The starting design is a 115-residue nanobody directed at the RuBisCO chaperone RbcX from Gloeobacterales. All structures and binding effects described here are computed, not measured.

Target sequence: MDLKAITKATAKVLVSYLTYQAVRVVLDQLRETDPQRAIWFNQFSTAKTLQDGEAYLRELVAVDPALAMRVMTVREHLAEQVADFLPELVRTGVQQSNMDHRRQYIERTLQLESPAESEAETPND

Starting nanobody: EVQLVESGGGLVQAGESLRLSCAASGSTSNIFLNGWYRQPPGKQREGVAAIFTNGITLYAESVKGRFAISKANAKNTVYLQMNSLRPEDTAVYYCKVLSGLDAYWGQGTQVTVSS

A model of the two together, with the target as the first chain:
């Protein structure tokens, strides 16, 4: 059995679990500061949608990027709190995935501010 | 707020077993991780075992197969069963919990394994 393959599967489960816990933290904060947004966020964040934390974050970035950034920040903090227990793949994976989500969001924002017709070659959808 | 109390440490001979306990009290409903760390003499604190509320357990390579972490949710108590103890397992053992954004630590319990 390839140890890297076992670690990779465990890492994906743990990253999704940390994402779920980060969503719960943000939900609890919203219930105190913005209850209607908390109701929406709770409905958006079902157990089914949170099974794959990376797919979940891609969808959240598309509809509420500020809240997505907040979730990513909280999950980095949670990962740091348990860093000594986490497989290296999980520790670096959370950091790298957050950077990827942030980079993709910035690139999409720059395309909106610099309309794609100036390049005309890349489809944007 | 969460308060943690470890117990079960002591002096044992190599090859023997000990069971550590960590009882949590206070606001325990948001605890999502329970873990054990140890600090050997003159060394940095290191992770030993963790259990998440989703049931995943993680162990340091040096203790896999010898130690087992478990949780009794009704008692809010986490156990570390330590079998086949070795002199290098000598350390102060600490429990830790994560609850929301906060980390809480116990006071530590001494485990000494003589050869």
């Amino acid at each position: 059995m390839d140890l890297k393959a076992i670690t990779k599967a465990t890492a994906k489960v743990l990253v999704s679990y940390l994402t779920y816990q980060a969503v719960r933290v943000v939900l609890d904060q919203l219930r105190e500061t913005d209850p209607q947004r908390a109701i929406w966020f709770n409905q958006f964040s079902t157990a089914k949608t949170l099974q794959d934390g990376e797919a979940y974050l891609r969808e959240l970035v598309a509809v509420d990027p500020a809240l997505a950034m907040r979730v990513m920040t909280v999950r980095e903090h949670l990962a740091e709190q348990v860093a000594d227990f986490l497989p290296e793949l999980v520790r670096t994976g959370v950091q790298q995935s957050n950077m990827d989500h942030r980079r993709q969001y910035i690139e999409r924002t720059l395309q909106l501010e610099s309309p794609a017709e100036s390049e005309a070659e890349t489809p944007n959808d | 707020e969460v308060q943690l109390v470890e117990s079960g440490g002591g002096l044992v001979q190599a090859g023997e077993s000990l069971r550590l306990s960590c009882a949590a009290s206070g606001s325990t409903s948001n605890i999502f991780l329970n873990g054990w760390y140890r600090q050997p003499p003159g060394k940095q604190r290191e992770g030993v075992a963790a259990i998440f509320t989703n049931g995943i357990t993680l162990y340091a390579e040096s203790v896999k197969g010898r130690f087992a972490i478990s949780k009794a949710n009704a008692k809010n108590t986490v156990y570390l069963q330590m079998n086949s103890l070795r002199p290098e397992d000598t350390a102060v053992y600490y429990c830790k919990v994560l609850s929301g954004l906060d980390a809480y630590w116990g006071q530590g319990t001494q485990v000494t394994v003589s050869s």

Numbering is sequential along each chain, with no antibody scheme. The nanobody sits across helices of the target and a neighboring loop. Its CDR1 residue Phe32 lies against target Tyr17, Gln21 and Leu78, while CDR2 gathers around target Val13, Leu14 and Tyr17. CDR3 reaches target Val25, His77, Gln81 and Val82, and framework Tyr37 meets Asp84 and Phe85 in the target's loop. Every change is made in the nanobody, and each design is compared with the template, the best design up to that point.

Phe32 in CDR1 touches target Tyr17, Gln21 and Leu78, and Ala103 in CDR3 grazes target Gln81. Do Phe32Asn and Ala103Tyr together cost any predicted binding?

Result: Yes, a great deal is lost. The complex can no longer be placed reliably. A small polar side chain may cover the helices poorly, or the added tyrosine may crowd its surroundings.

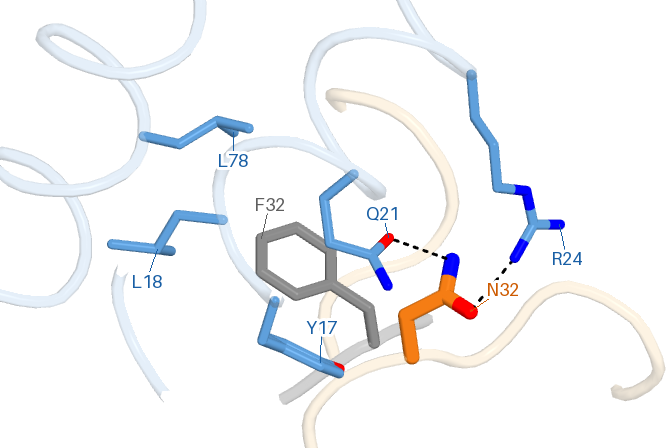
Phe32Asn near target Tyr17, Gln21 and Leu78, with the old side chain gray, the new one orange and target residues blue. Only one of the repeated predictions is pictured each time, with dashes for its possible hydrogen bonds; some don't hold up in repeat predictions, and the text doesn't count them.

Ile56 in CDR2 rests against target Val13 and Leu14. Is Ile56Lys predicted to strengthen or weaken binding?

Result: Predicted to weaken it. Lysine finds no lasting partner, and nanobody Thr53 loses its backbone hydrogen bond to target Tyr17. A charged side chain probably suits this nonpolar patch poorly.

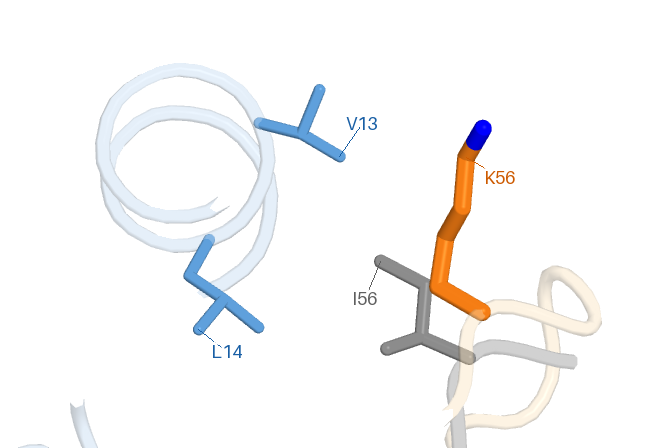
Ile56Lys beside target Val13 and Leu14.

In CDR2, Thr53 hydrogen-bonds to target Tyr17 and Asn54 leans on the same residue. Is predicted binding preserved with Thr53Asp and Asn54Ala?

Result: Yes, essentially preserved, and the template stays. Asp53 adds a hydrogen bond to target Gln21 and a salt bridge to Arg24, while Ala54 still touches Tyr17. Nanobody Tyr37, Phe52 and Leu98 lose some packing, which may offset the gains.

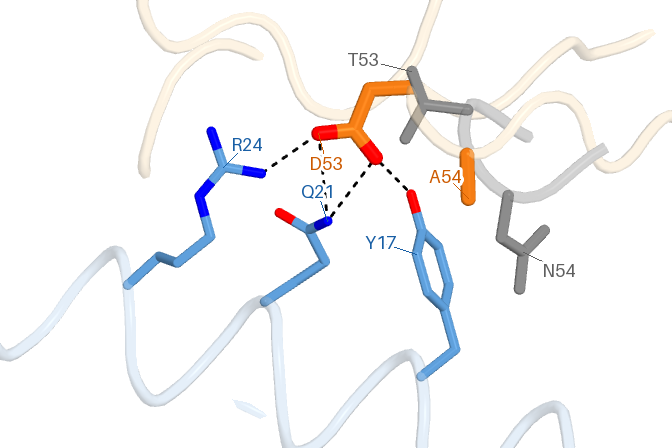
Thr53Asp and Asn54Ala with target Tyr17, Gln21 and Arg24.

Gly100 in CDR3 only brushes target Val25 and Leu78. What does Gly100His do to predicted affinity?

Result: Leaves it about unchanged, so glycine stays. Histidine lies against target Val25 and hydrogen-bonds to Asp28. These contacts may only repay the cost of giving up a flexible glycine.

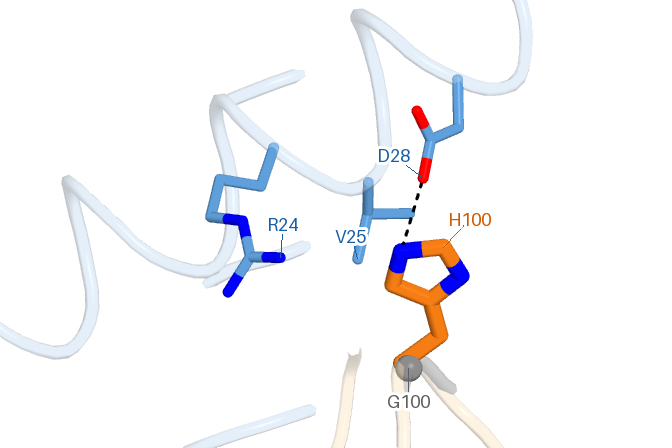
Gly100His near target Arg24, Val25 and Asp28.

Phe52 in CDR2 contacts target Leu14 and Tyr17, and Leu98 in CDR3 contacts target Gln81 and Val82. With Phe52Ser and Leu98Met, is predicted binding stronger or weaker?

Result: Much weaker. No dependable binding arrangement emerges. Removing the aromatic ring is the more drastic change and the likelier cause, but the methionine cannot be cleared.

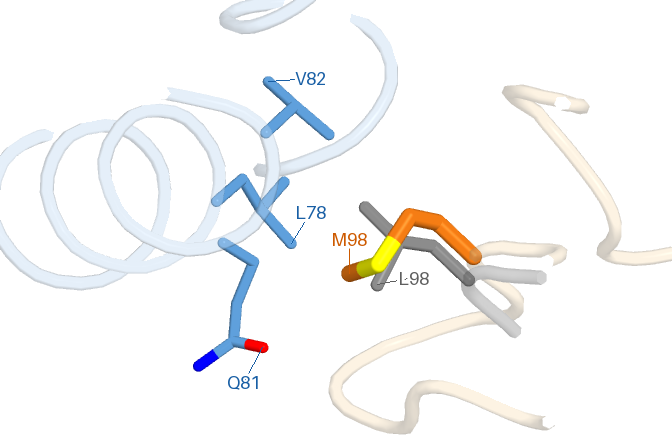
Leu98Met with target Leu78, Gln81 and Val82.

Phe52 and Asn54 both meet target Tyr17, with Phe52 also reaching Leu14. Does pairing Phe52Ser with Asn54Asp cost any predicted binding?

Result: Yes, the loss is large. Again the nanobody has no well-defined position. Both serine designs fare badly, suggesting that position 52 needs its ring, though neither tests that change alone.

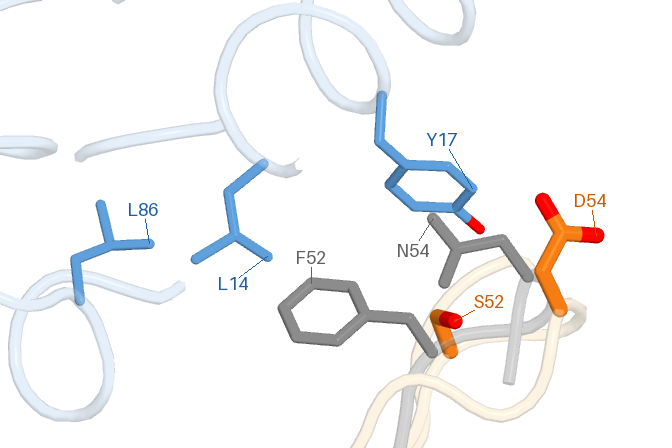
Phe52Ser and Asn54Asp near target Leu14, Tyr17 and Leu86.

Ile56 covers target Val13 and Leu14. Is Ile56Tyr predicted to strengthen or weaken binding?

Result: Predicted to weaken it. Tyrosine merely skims target Leu14, although nanobody Leu58 gains contact with target Leu86. Taken with the lysine result, this suggests the patch prefers a compact nonpolar side chain.

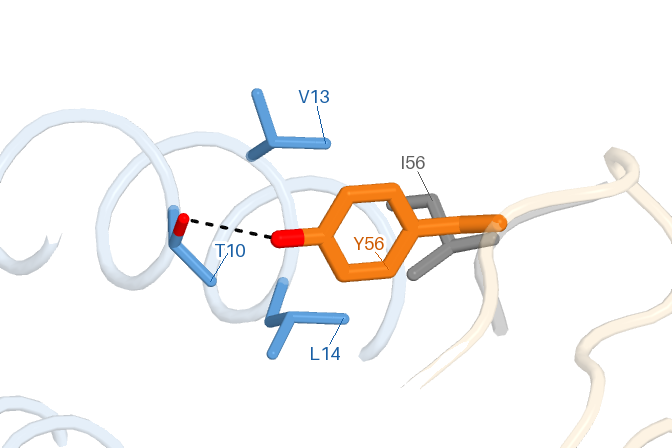
Ile56Tyr beside target Thr10, Val13 and Leu14.

Asn30 in CDR1 lightly touches target Arg24 and Asp28, as Ala103 does target Gln81. Is predicted binding preserved with Asn30Gly and Ala103Val?

Result: Yes, essentially preserved, and neither change is kept. Gly30 makes no regular contact and Val103 still only grazes target Gln81. Both positions appear peripheral.

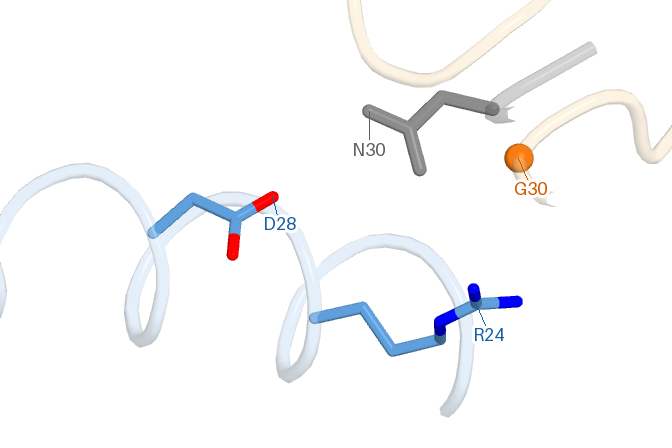
Asn30Gly near target Arg24 and Asp28.

Phe32 lies against target Tyr17, Gln21 and Leu78, whereas Gly35, at the end of CDR1, has no consistent partner. What do Phe32Tyr and Gly35Gln do to predicted affinity?

Result: They lower it. Tyr32 retains the old contacts, Gln35 reaches target Phe85, and nanobody Tyr37 gains a hydrogen bond to target Asp84. However, nanobody Lys96 loses its hydrogen bond to the backbone of target Gln81. That loss may matter, but it cannot be assigned to either change.

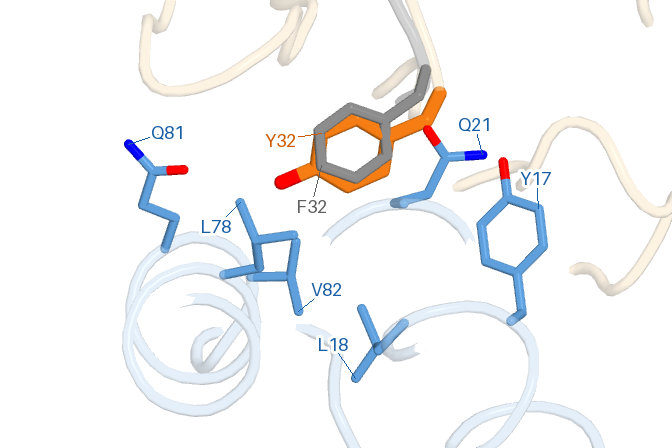
Phe32Tyr among target Tyr17, Leu18, Gln21, Leu78, Gln81 and Val82.

Besides touching target Tyr17, Gln21 and Leu78, Phe32 hydrogen-bonds to Tyr17 through its backbone. With Phe32Trp, is predicted binding stronger or weaker?

Result: Stronger, and this design becomes the template. Tryptophan keeps those contacts and extends to target Leu18 and Val82, while nanobody Leu98 lets go of Val82. The broader ring probably fills the largely nonpolar space between the helices more completely.

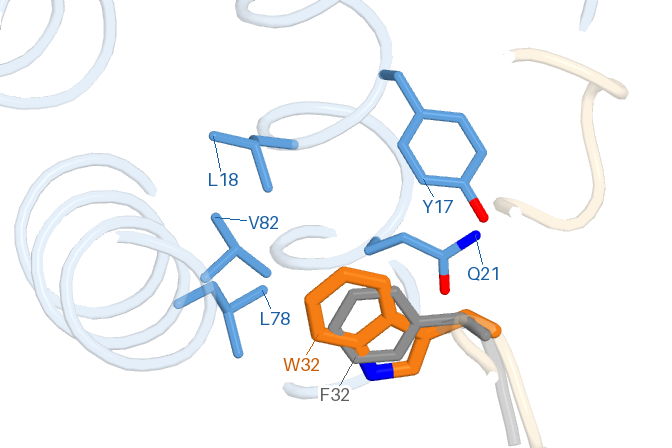
Phe32Trp among target Tyr17, Leu18, Gln21, Leu78 and Val82.

In this template, Thr53 hydrogen-bonds to target Tyr17, and Leu58 in CDR2 touches target Met1, Phe85 and Leu86. Do Thr53Asp and Leu58Tyr cost any predicted binding?

Result: No, the design gains binding, and both changes join the template. Asp53 keeps its hold on target Tyr17, hydrogen-bonds to Gln21 and forms a salt bridge with Arg24. Tyr58 settles against target Phe85. Nanobody Phe52 trades target Leu14 for Val82, and nanobody Leu33 and Leu101 add packing. Charge pairing and aromatic contact may both help, but neither change is isolated, and Asp53 brought no gain alongside Asn54Ala.

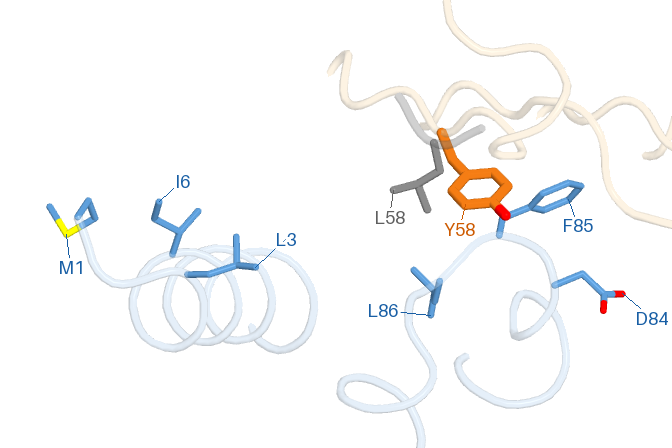
Leu58Tyr near target Met1, Asp84, Phe85 and Leu86.

Leu101 in CDR3 contacts target Val25, His77 and Leu78, and its backbone hydrogen-bonds to target Gln81. Is Leu101Val predicted to strengthen or weaken binding?

Result: Neither; predicted binding stays about the same, and leucine remains. Valine maintains the same contacts, so a shorter nonpolar side chain seems sufficient.

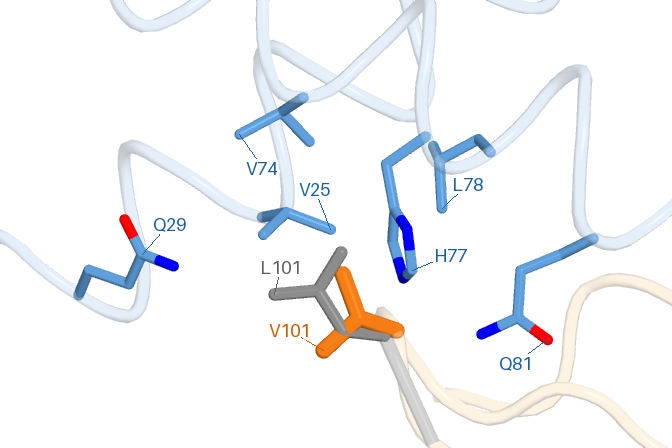
Leu101Val with target Val25, His77, Leu78 and Gln81.

Phe52 now sits against target Tyr17 and Val82. Is predicted binding preserved with Phe52Tyr?

Result: Preserved and improved, so Tyr52 enters the template. The ring keeps its partners and gains a hydrogen bond to the backbone of target Phe85, while nanobody Tyr58 reaches target Pro87. The added hydroxyl likely secures the target's loop without sacrificing aromatic packing.

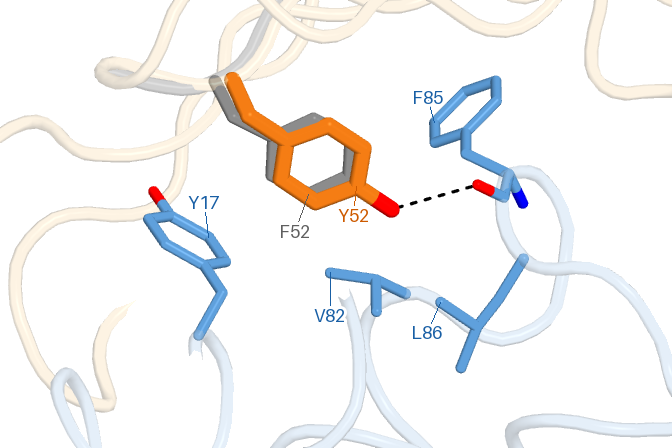
Phe52Tyr with target Tyr17, Val82, Phe85 and Leu86.

Leu33 in CDR1 touches target Val82 and Phe85. What does Leu33Phe do to predicted affinity?

Result: Leaves it about unchanged, and the template stands. Phenylalanine meets the same residues. Nanobody Gly47 gains a backbone hydrogen bond to target Asp84, but Tyr37 loses its own bond there and Trp32 slips off target Val82. The extra bulk seems only to redistribute contacts.

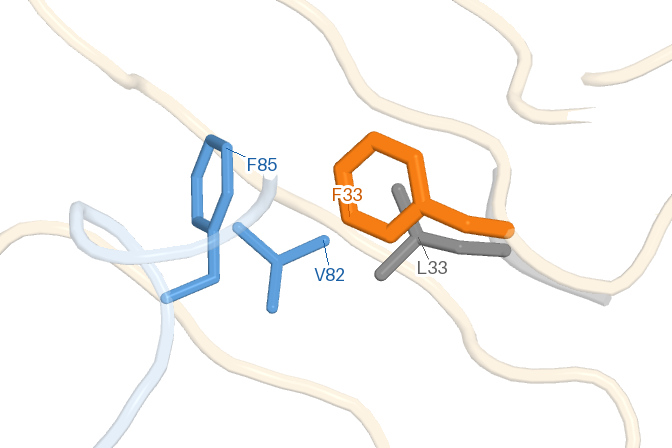
Leu33Phe beside target Val82 and Phe85.

Gly100 makes glancing contact with target Val25, Leu78 and Gln81. With Gly100Met, is predicted binding stronger or weaker?

Result: Far weaker. The complex has no trustworthy geometry, so contacts cannot explain the loss. Histidine was tolerated here in an earlier template, which argues against size alone. Methionine's inability to form a comparable hydrogen bond to target Asp28 is one possibility.

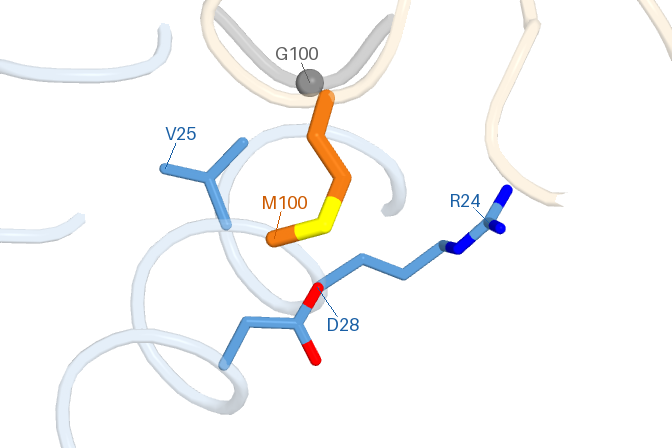
Gly100Met laid onto the template's pose, near target Arg24, Val25 and Asp28.

Asn30 still just brushes target Arg24 and Asp28. Does Asn30Gly alone cost any predicted binding?

Result: No cost; binding holds, and the template is unchanged. The light contacts disappear, again suggesting that this side chain contributes little. The hydrogen bond from nanobody Lys96 to target Gln81 also drops out, with no evident penalty.

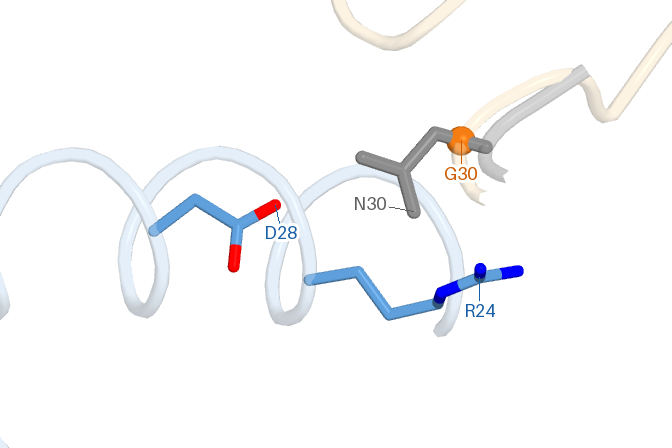
Asn30Gly beside target Arg24 and Asp28.

Lys96, at the base of CDR3, hydrogen-bonds to the backbone of target Gln81. Is Lys96Ser predicted to strengthen or weaken binding?

Result: Predicted to weaken it greatly, so lysine stays. Serine has no stable contact with the target. Nanobody Leu98 regains target Val82, but Leu33, Tyr37 and Tyr52 lose interactions with target Phe85, Asp84 and Val82, respectively. Since Asn30Gly shed the lysine's hydrogen bond harmlessly, the long, positive side chain may matter more for supporting its neighbors or complementing target Asp84.

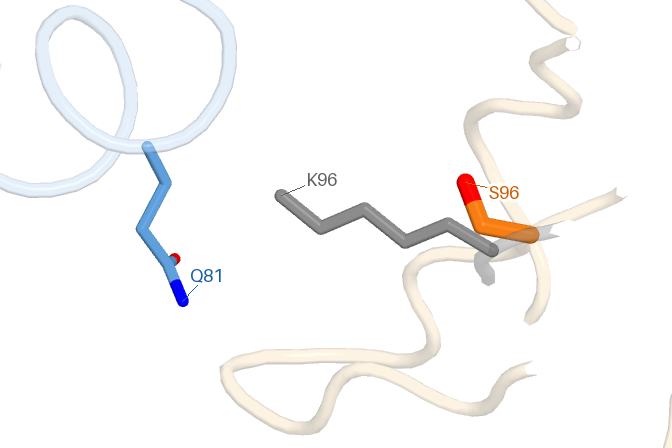
Lys96Ser near target Gln81.

The best design overall carries Phe32Trp, Phe52Tyr, Thr53Asp and Leu58Tyr. It is predicted to bind far better than the starting design, with a confidently modelled interface.

Final nanobody: EVQLVESGGGLVQAGESLRLSCAASGSTSNIWLNGWYRQPPGKQREGVAAIYDNGITYYAESVKGRFAISKANAKNTVYLQMNSLRPEDTAVYYCKVLSGLDAYWGQGTQVTVSS

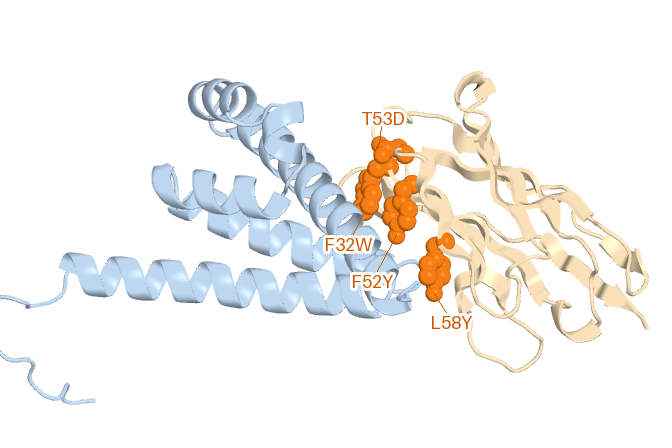
The whole final complex, with the target pale blue, the nanobody pale orange and side chains that differ from the start as orange spheres.

The predictions favor an aromatic core on this target. Nanobody position 32 does best with tryptophan spanning target Tyr17, Leu18, Gln21, Leu78 and Val82. Position 52 does best with tyrosine, whose ring meets target Tyr17 and Val82 while its hydroxyl can reach the Phe85 backbone. Asp53, facing target Arg24, and Tyr58, along the target's Phe85 to Pro87 stretch, are favored as a pair. Around this core, the predictions support keeping compact, nonpolar Ile56 by target Leu14 and Lys96 by target Gln81.

There is latitude at nanobody position 30, and positions 33 and 101 accept the nonpolar alternatives tried, though without predicted gain. The changes to avoid are lysine or tyrosine at 56, serine at 96 and methionine at 100. Small polar residues at 32 or 52 also look unfavorable, although they appear only alongside other changes.